User: Which surface of the target does this minibinder cover? The target is a DUF3293 domain-containing protein from Alteromonadaceae.

Target sequence: MIDKTLTEIYKEAKYVVLRPNDSLQLKVGEHSSEVDELLIKNGTENAYFITPENPFSQSLCETENAFRHQRFLGILNDKSVPYVEGYGTDEDEVWGKERSYLLFSDDFECMQTLAAHFGQKGILQITIGQPVGLLMLGELRYKQVC

Starting binder: SGWIEQLANLSPEQRKALDELVAAMRKIKRKGSASKKEYDDLVKAFENLKRAFADNKDLLNKASKTYDEFIKKIQ

The two are predicted to dock like this:
């Protein structure tokens, strides 16, 4: 039996940041000067790529996911966290697109707690000048969203 | 994510079927068209995937939609 680890699958996935006139692709382990420009524009050293969809790796219907997006964005707006829309997909796009957001924040604990609250097991961390990182959120506890 | 953890737990049969479908699609994508053999390989790969994922309707439905769109593009 040949299994891929969850980490390997996250690293192989394709992550796209949508802009009005183009898109930027993020790959774990690669640096992007164009993403650095977004960090500078938003005034943070870090950003986090997070989806509120399909908690605990379980597919939800469109209506339930739409509600999760609404709640997620409400939290971001309440905390004044700038964001850009995007999506995640597998490299060959066999499994479709999963709506996601690139969040500009230097509050690591808040971003980690937010992702755990939405049942996510992995997120990307982008630090200015650095390759895109993968954070696996193994033993996160249900705590107050910062 | 809905599909990521499921992909970590595929059976060997499911993994092989997925790998074969991806390989067939990549070959055609690189060329922008399909020879008869490449088309036949793609069809066979998808039939194998349907068999391998028969008990996972969620993933099968996702792959089927992608396959149908792909077929339309090469015709």

Model: It covers the target's N-terminal helix and several nearby loops. The binder's first helix lies against target Leu6, Ile9 and Tyr10, and its N-terminus hydrogen-bonds to target Ser57, Glu98 and Gln120. Side chains from all four binder helices surround target Trp95, which sits in an acidic loop. Every structure and outcome described here is a prediction, and none comes from measurement.

User: Taking the best design so far as the template, what does W3R do?

Model: It is predicted to be tolerated, with no real gain, so the template stays. Binder Trp3, in helix 1, rests against target Thr89, Asp90 and Trp95. Arginine keeps the Trp95 contact and reaches target Glu98, while binder Glu5 loses a salt bridge to target Lys121. These changes may roughly cancel.

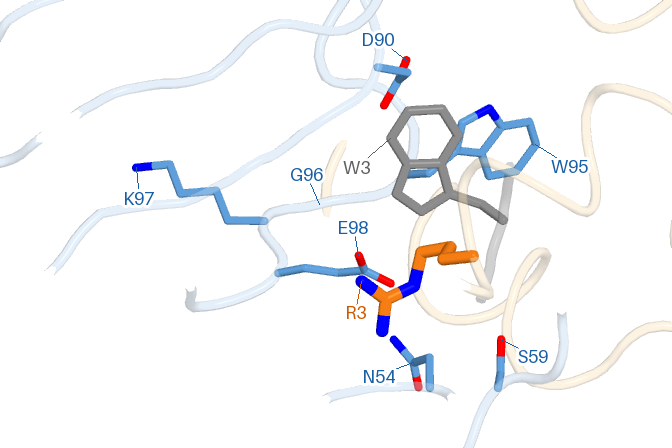
W3R is shown with the old side chain gray, the new one orange and target residues, including Asp90, Trp95 and Glu98, blue. Only one of the repeated predictions is pictured each time, with dashes for its possible hydrogen bonds; the text counts only contacts that most of the models share.

User: What about I4V+F53V?

Model: This variant scores below the template. In binder helix 1, Val4 touches target Leu6, Ile9 and Tyr10, as isoleucine does. In helix 3, shortening Phe53 to valine removes its contact with target Trp95. That lost packing is a plausible cause, though the pair does not isolate it.

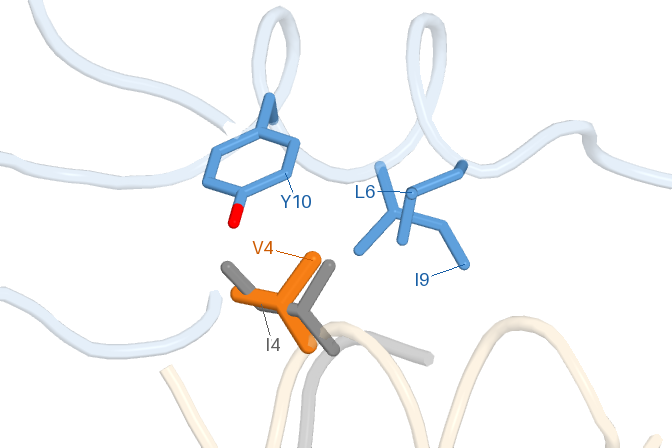
I4V appears beside target Leu6, Ile9 and Tyr10.

User: How does E5T+A63M fare?

Model: Predicted affinity is far lower, and the variant has no reliable placement on the target. In the template, binder Glu5 in helix 1 bonds to target Ser57 and Lys121, and Ala63 in helix 4 lies against target Trp95. Threonine lacks glutamate's charge and reach, while methionine might crowd the tryptophan. Either could be responsible.

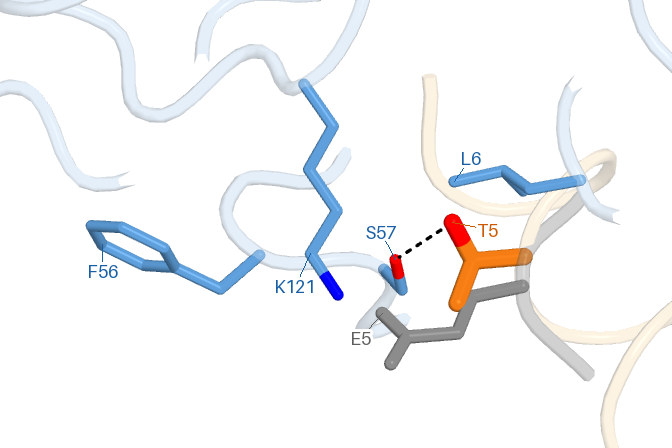
E5T is drawn with target Phe56, Ser57 and Lys121.

User: And S1R+L59I?

Model: The pair is predicted to be severely damaging, leaving the bound arrangement uncertain. Ser1, at the binder's tip, hydrogen-bonds to target Ser57, Glu98 and Gln120, and Leu59 in helix 4 touches target Trp95. Arginine may be too large for that polar niche, or isoleucine's branching may fit poorly beside the ring.

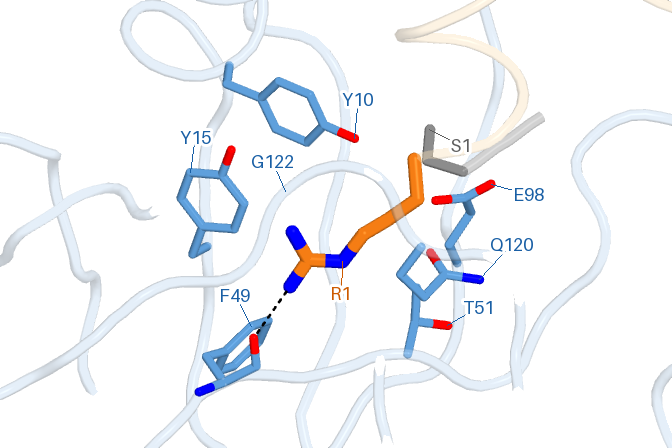
S1R is shown among target Tyr10, Glu98 and Gln120.

User: What happens with L7R?

Model: It is computed to be unfavorable. Binder Leu7, in helix 1, spans target Ile9 and Trp95. Arginine keeps only the Ile9 contact and brings a positive charge near target Lys4, so lost packing and repulsion probably both contribute.

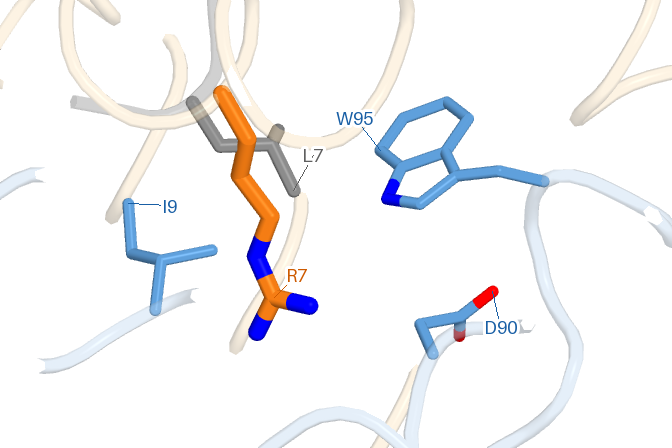
L7R appears with target Ile9, Asp90 and Trp95.

User: How does G2L+R26Y compare?

Model: It scores about level with the template and is not kept. At the start of binder helix 1, Leu2 retains glycine's backbone bond to target Glu98 and adds contact with target Asn54 and Ser59. In helix 2, Tyr26 gives up arginine's salt bridge to target Asp92. The effects may offset each other, or both may be small.

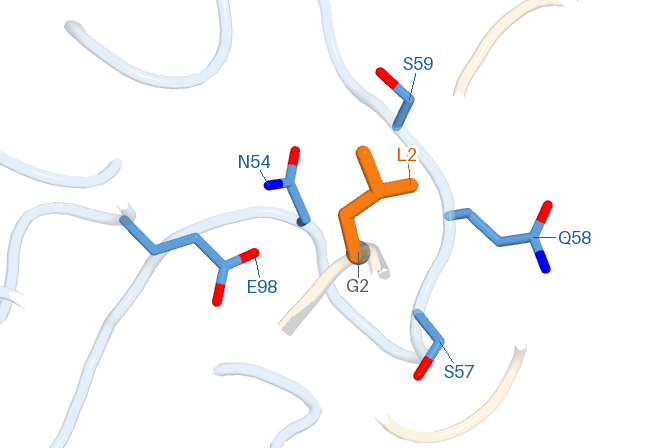
G2L is drawn near target Asn54, Ser59 and Glu98.

User: What is the result of W3M+L59F?

Model: The variant is inferior by the score. Binder Met3 keeps target Thr89 and Trp95 as neighbors and exchanges Asp90 for Gly88. Binder Phe59 touches target Val94 as well as Trp95. Some hydrogen bonds shift elsewhere, but packing remains extensive, and the contacts do not clearly explain the decline.

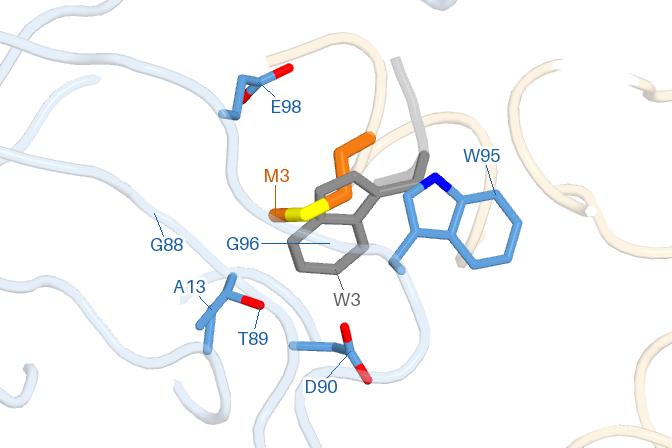
W3M is shown with target Gly88, Thr89, Asp90 and Trp95.

User: What does S11T do?

Model: Predicted affinity is essentially unchanged, and the template stays. Position 11 lies in the loop between the binder's first two helices, where neither serine nor the similar threonine makes lasting contact with the target.

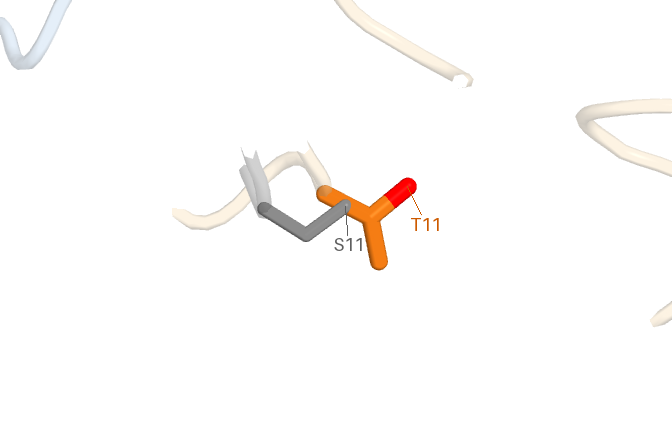
S11T is shown with no target residue near enough to draw.

User: And I4F?

Model: It is predicted to be advantageous and becomes the template. Like isoleucine, binder Phe4 touches target Ile9 and Tyr10, but it leaves Leu6 and extends to Ala13, Thr89 and Asp90. The longer side chain seems to bridge the target's helix and acidic loop. Binder Gly2 also trades its bond to target Glu98 for a backbone pairing with Asn54.

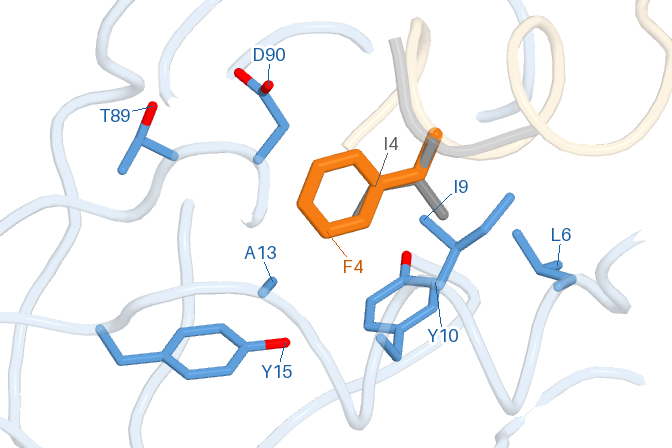
I4F appears among target Ile9, Tyr10, Ala13, Thr89 and Asp90.

User: What comes of A8L?

Model: Predicted affinity is lower than for the Phe4 template. Binder Ala8, in helix 1, touches target Leu6, and leucine adds Thr5 and Ile9. However, binder Phe4 loses target Thr89, and binder Glu5 no longer lies against target Phe56 and Lys121. The extra bulk may nudge the helix out of position.

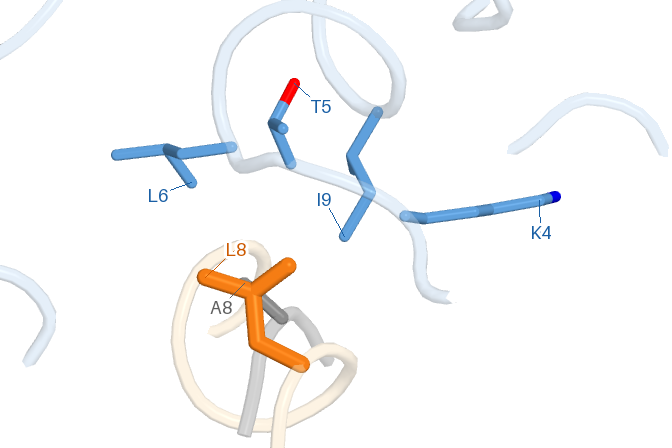
A8L is drawn beside target Thr5, Leu6 and Ile9.

User: How about W3Q+L59F?

Model: This pair scores below the template. Both binder positions still touch target Trp95, and Gln3 adds target Asn54, but binder Phe53 loses its hold on Trp95. Both variants carrying L59F decline, which casts suspicion on the larger ring, although each also changes position 3.

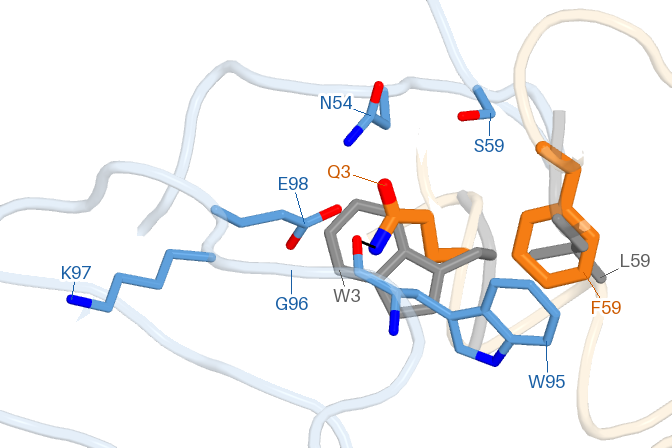
W3Q+L59F is shown around target Asn54, Ser59 and Trp95.

User: What does W3R+T66S give?

Model: It is superior by the score, and both mutations enter the template. Binder Arg3 lies against target Trp95, as tryptophan does, and adds a hydrogen bond to its backbone. Ser66 in helix 4 preserves threonine's packing and hydrogen bond with target Val94.

Elsewhere, binder Met25 reaches target Val94, binder Leu49 meets Trp95, and binder Arg26 pairs with target Glu91, suggesting that the loop settles more snugly. W3R alone is neutral on the starting design, so the gain could come from Ser66, from the combination, or from arginine now having Phe4 beside it.

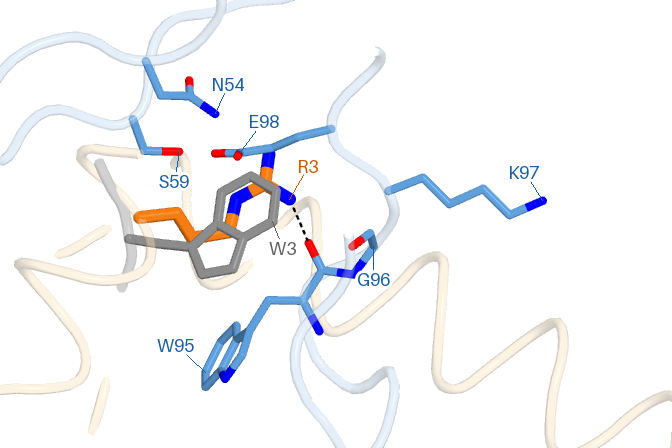
W3R appears with target Trp95, Gly96 and Glu98.

User: And P12Y+F53N?

Model: It is computed to be strongly unfavorable. Binder Pro12, at the start of helix 2, has no stable target contact in this template, whereas tyrosine reaches target Ile2. Binder Asn53 loses phenylalanine's contact with target Trp95. A small polar group in that hydrophobic pocket is the likelier problem, though this variant cannot separate the two.

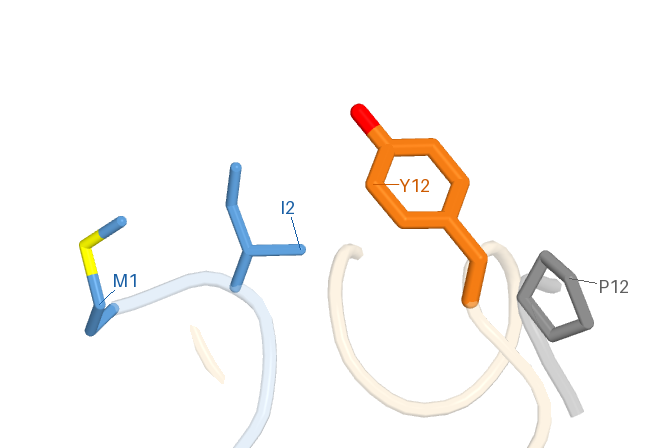
P12Y is drawn near target Met1 and Ile2.

User: What is predicted for F4V+A8W?

Model: The variant scores far below the template, and no dependable binding mode emerges. Valine is probably too short to match binder Phe4's reach toward target Ala13, Thr89 and Asp90. Tryptophan adds great bulk where binder Ala8 meets target Leu6, and where leucine is already unfavorable. Both may contribute.

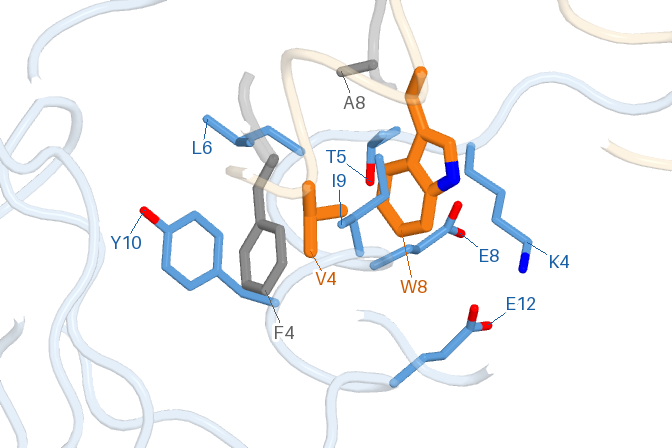
F4V+A8W is overlaid on the template's pose, beside target Leu6, Ile9 and Tyr10.

User: What does F53S do by itself?

Model: Predicted affinity is much lower. Serine loses the contact with target Trp95, while binder Leu18 also parts from Trp95 and binder Met25 from target Val94. This single mutation shows that Phe53 matters, consistent with the valine and asparagine variants. Its ring probably both lines the pocket and supports the surrounding helices.

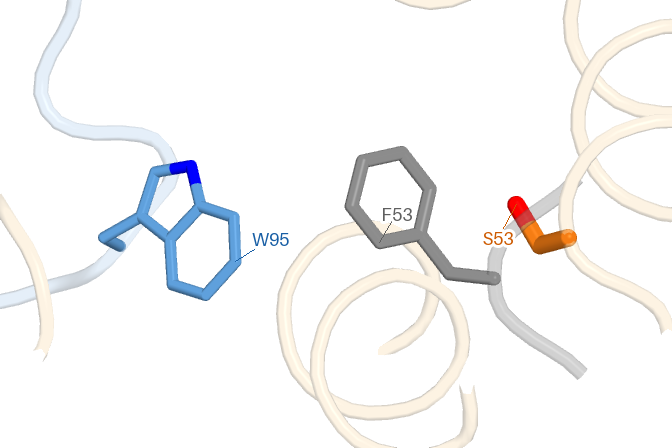
F53S is shown with target Trp95.

User: How does K62W fare?

Model: It is inferior to the template by the score. Lysine and tryptophan at this site in binder helix 4 both touch target Trp95, but binder Leu49 loses its contact with that residue. A rigid ring may distort a pocket that lysine's flexible chain borders comfortably.

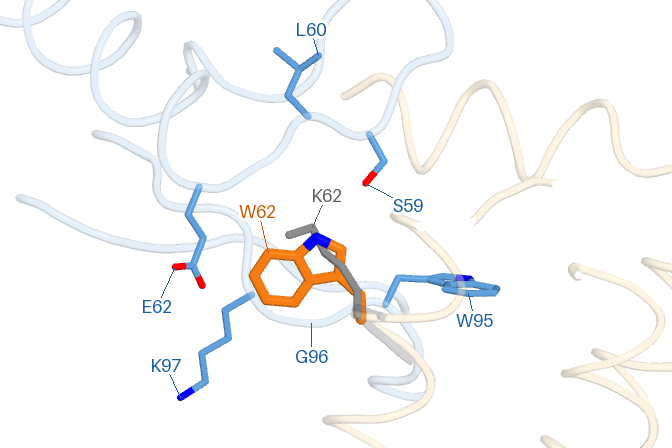
K62W appears near target Ser59, Leu60 and Trp95.

User: What about R15E?

Model: It is predicted to be highly damaging, and the binder cannot be placed with confidence. In the template, binder Arg15 in helix 2 rests on target Met1. Glutamate is shorter and might be repelled by nearby target Asp3, but the Met1 contact alone does not explain so large a drop.

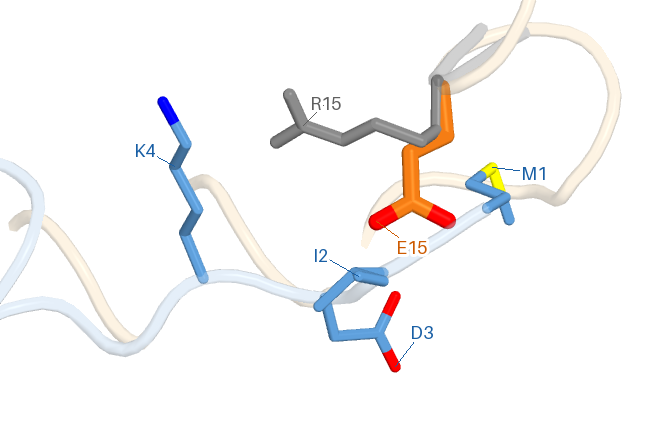
R15E is overlaid on the template's pose, with target Met1, Asp3 and Lys4.

User: And V22H?

Model: It scores far below the template. Binder Val22, in helix 2, touches target Asp92, and histidine keeps that contact while adding a hydrogen bond. Yet binder Phe4, Leu18 and Leu49 lose target Asp90, Val94 and Trp95, respectively. The larger side chain may displace the loop, costing more than the new bond returns.

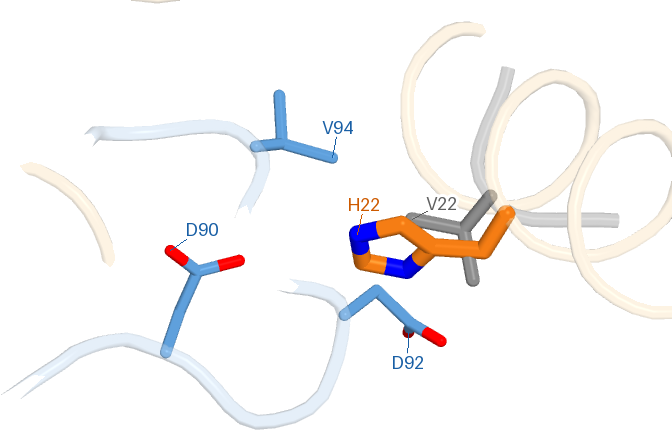
V22H is drawn with target Asp90, Asp92 and Val94.

User: What happens with F4Q+D19N?

Model: The pair is computed to be favorable and becomes the template. Binder Gln4 stays against target Ile9 and Tyr10 but gives up phenylalanine's other contacts. In helix 2, binder Asp19 only grazes target Met1, and asparagine grazes Met1 and Ile2. Binder Arg3 gains a salt bridge to target Glu98, and binder Gln6 engages target Ser57 and Gln58.

Glutamine may let helix 1 settle into these polar contacts, or removing a negative charge may help against an acidic surface. Neither mutation can be credited alone.

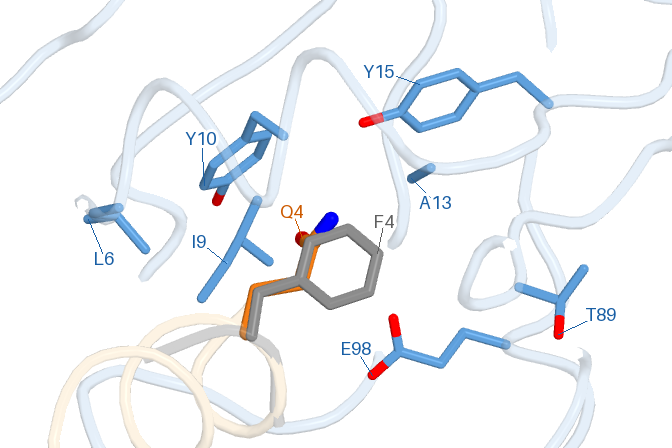
F4Q appears among target Ile9, Tyr10, Ala13 and Glu98.

User: Which design is best overall?

Model: The one carrying W3R+I4Q+D19N+T66S relative to the start. It scores far above the starting design, and its interface is modelled with confidence.

Its sequence is: SGRQEQLANLSPEQRKALNELVAAMRKIKRKGSASKKEYDDLVKAFENLKRAFADNKDLLNKASKSYDEFIKKIQ

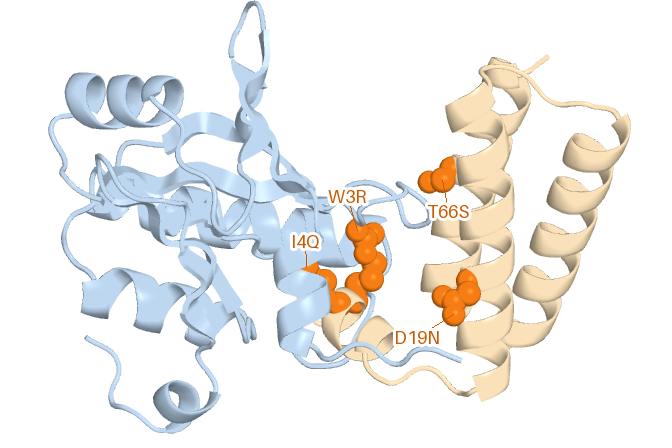
The whole complex shows the target in pale blue and the binder in pale orange, with side chains that differ from the start as orange spheres.

User: What does this target want from a binder?

Model: The predictions favor a close-fitting, largely hydrophobic pocket around target Val94 and Trp95, built from binder Leu7, Leu18, Met25, Leu49, Phe53, Leu59, Ala63 and the chain of Lys62. The large ring at position 53 has the clearest support. At the rim, they favor compact Val22, a hydroxyl at 66 for the target loop's backbone, and positive charges facing acids: binder Arg3, Arg15 and Arg26 pair with target Glu98, Asp3 and Glu91/Asp92, respectively, although Arg26 appears replaceable.

Along the binder's N-terminal stretch, the favored design keeps Ser1 and Glu5 for polar bonds and a small Ala8 against target Leu6. Position 4 seems to want a side chain longer than valine against target Ile9 and Tyr10, though it need not be aromatic.

The predictions argue against shrinking binder Phe53, reversing the charge at 15, putting arginine at 7, or adding bulk at 8, 22 or 62. An added contact appears to be worth little if it loosens the packing around it.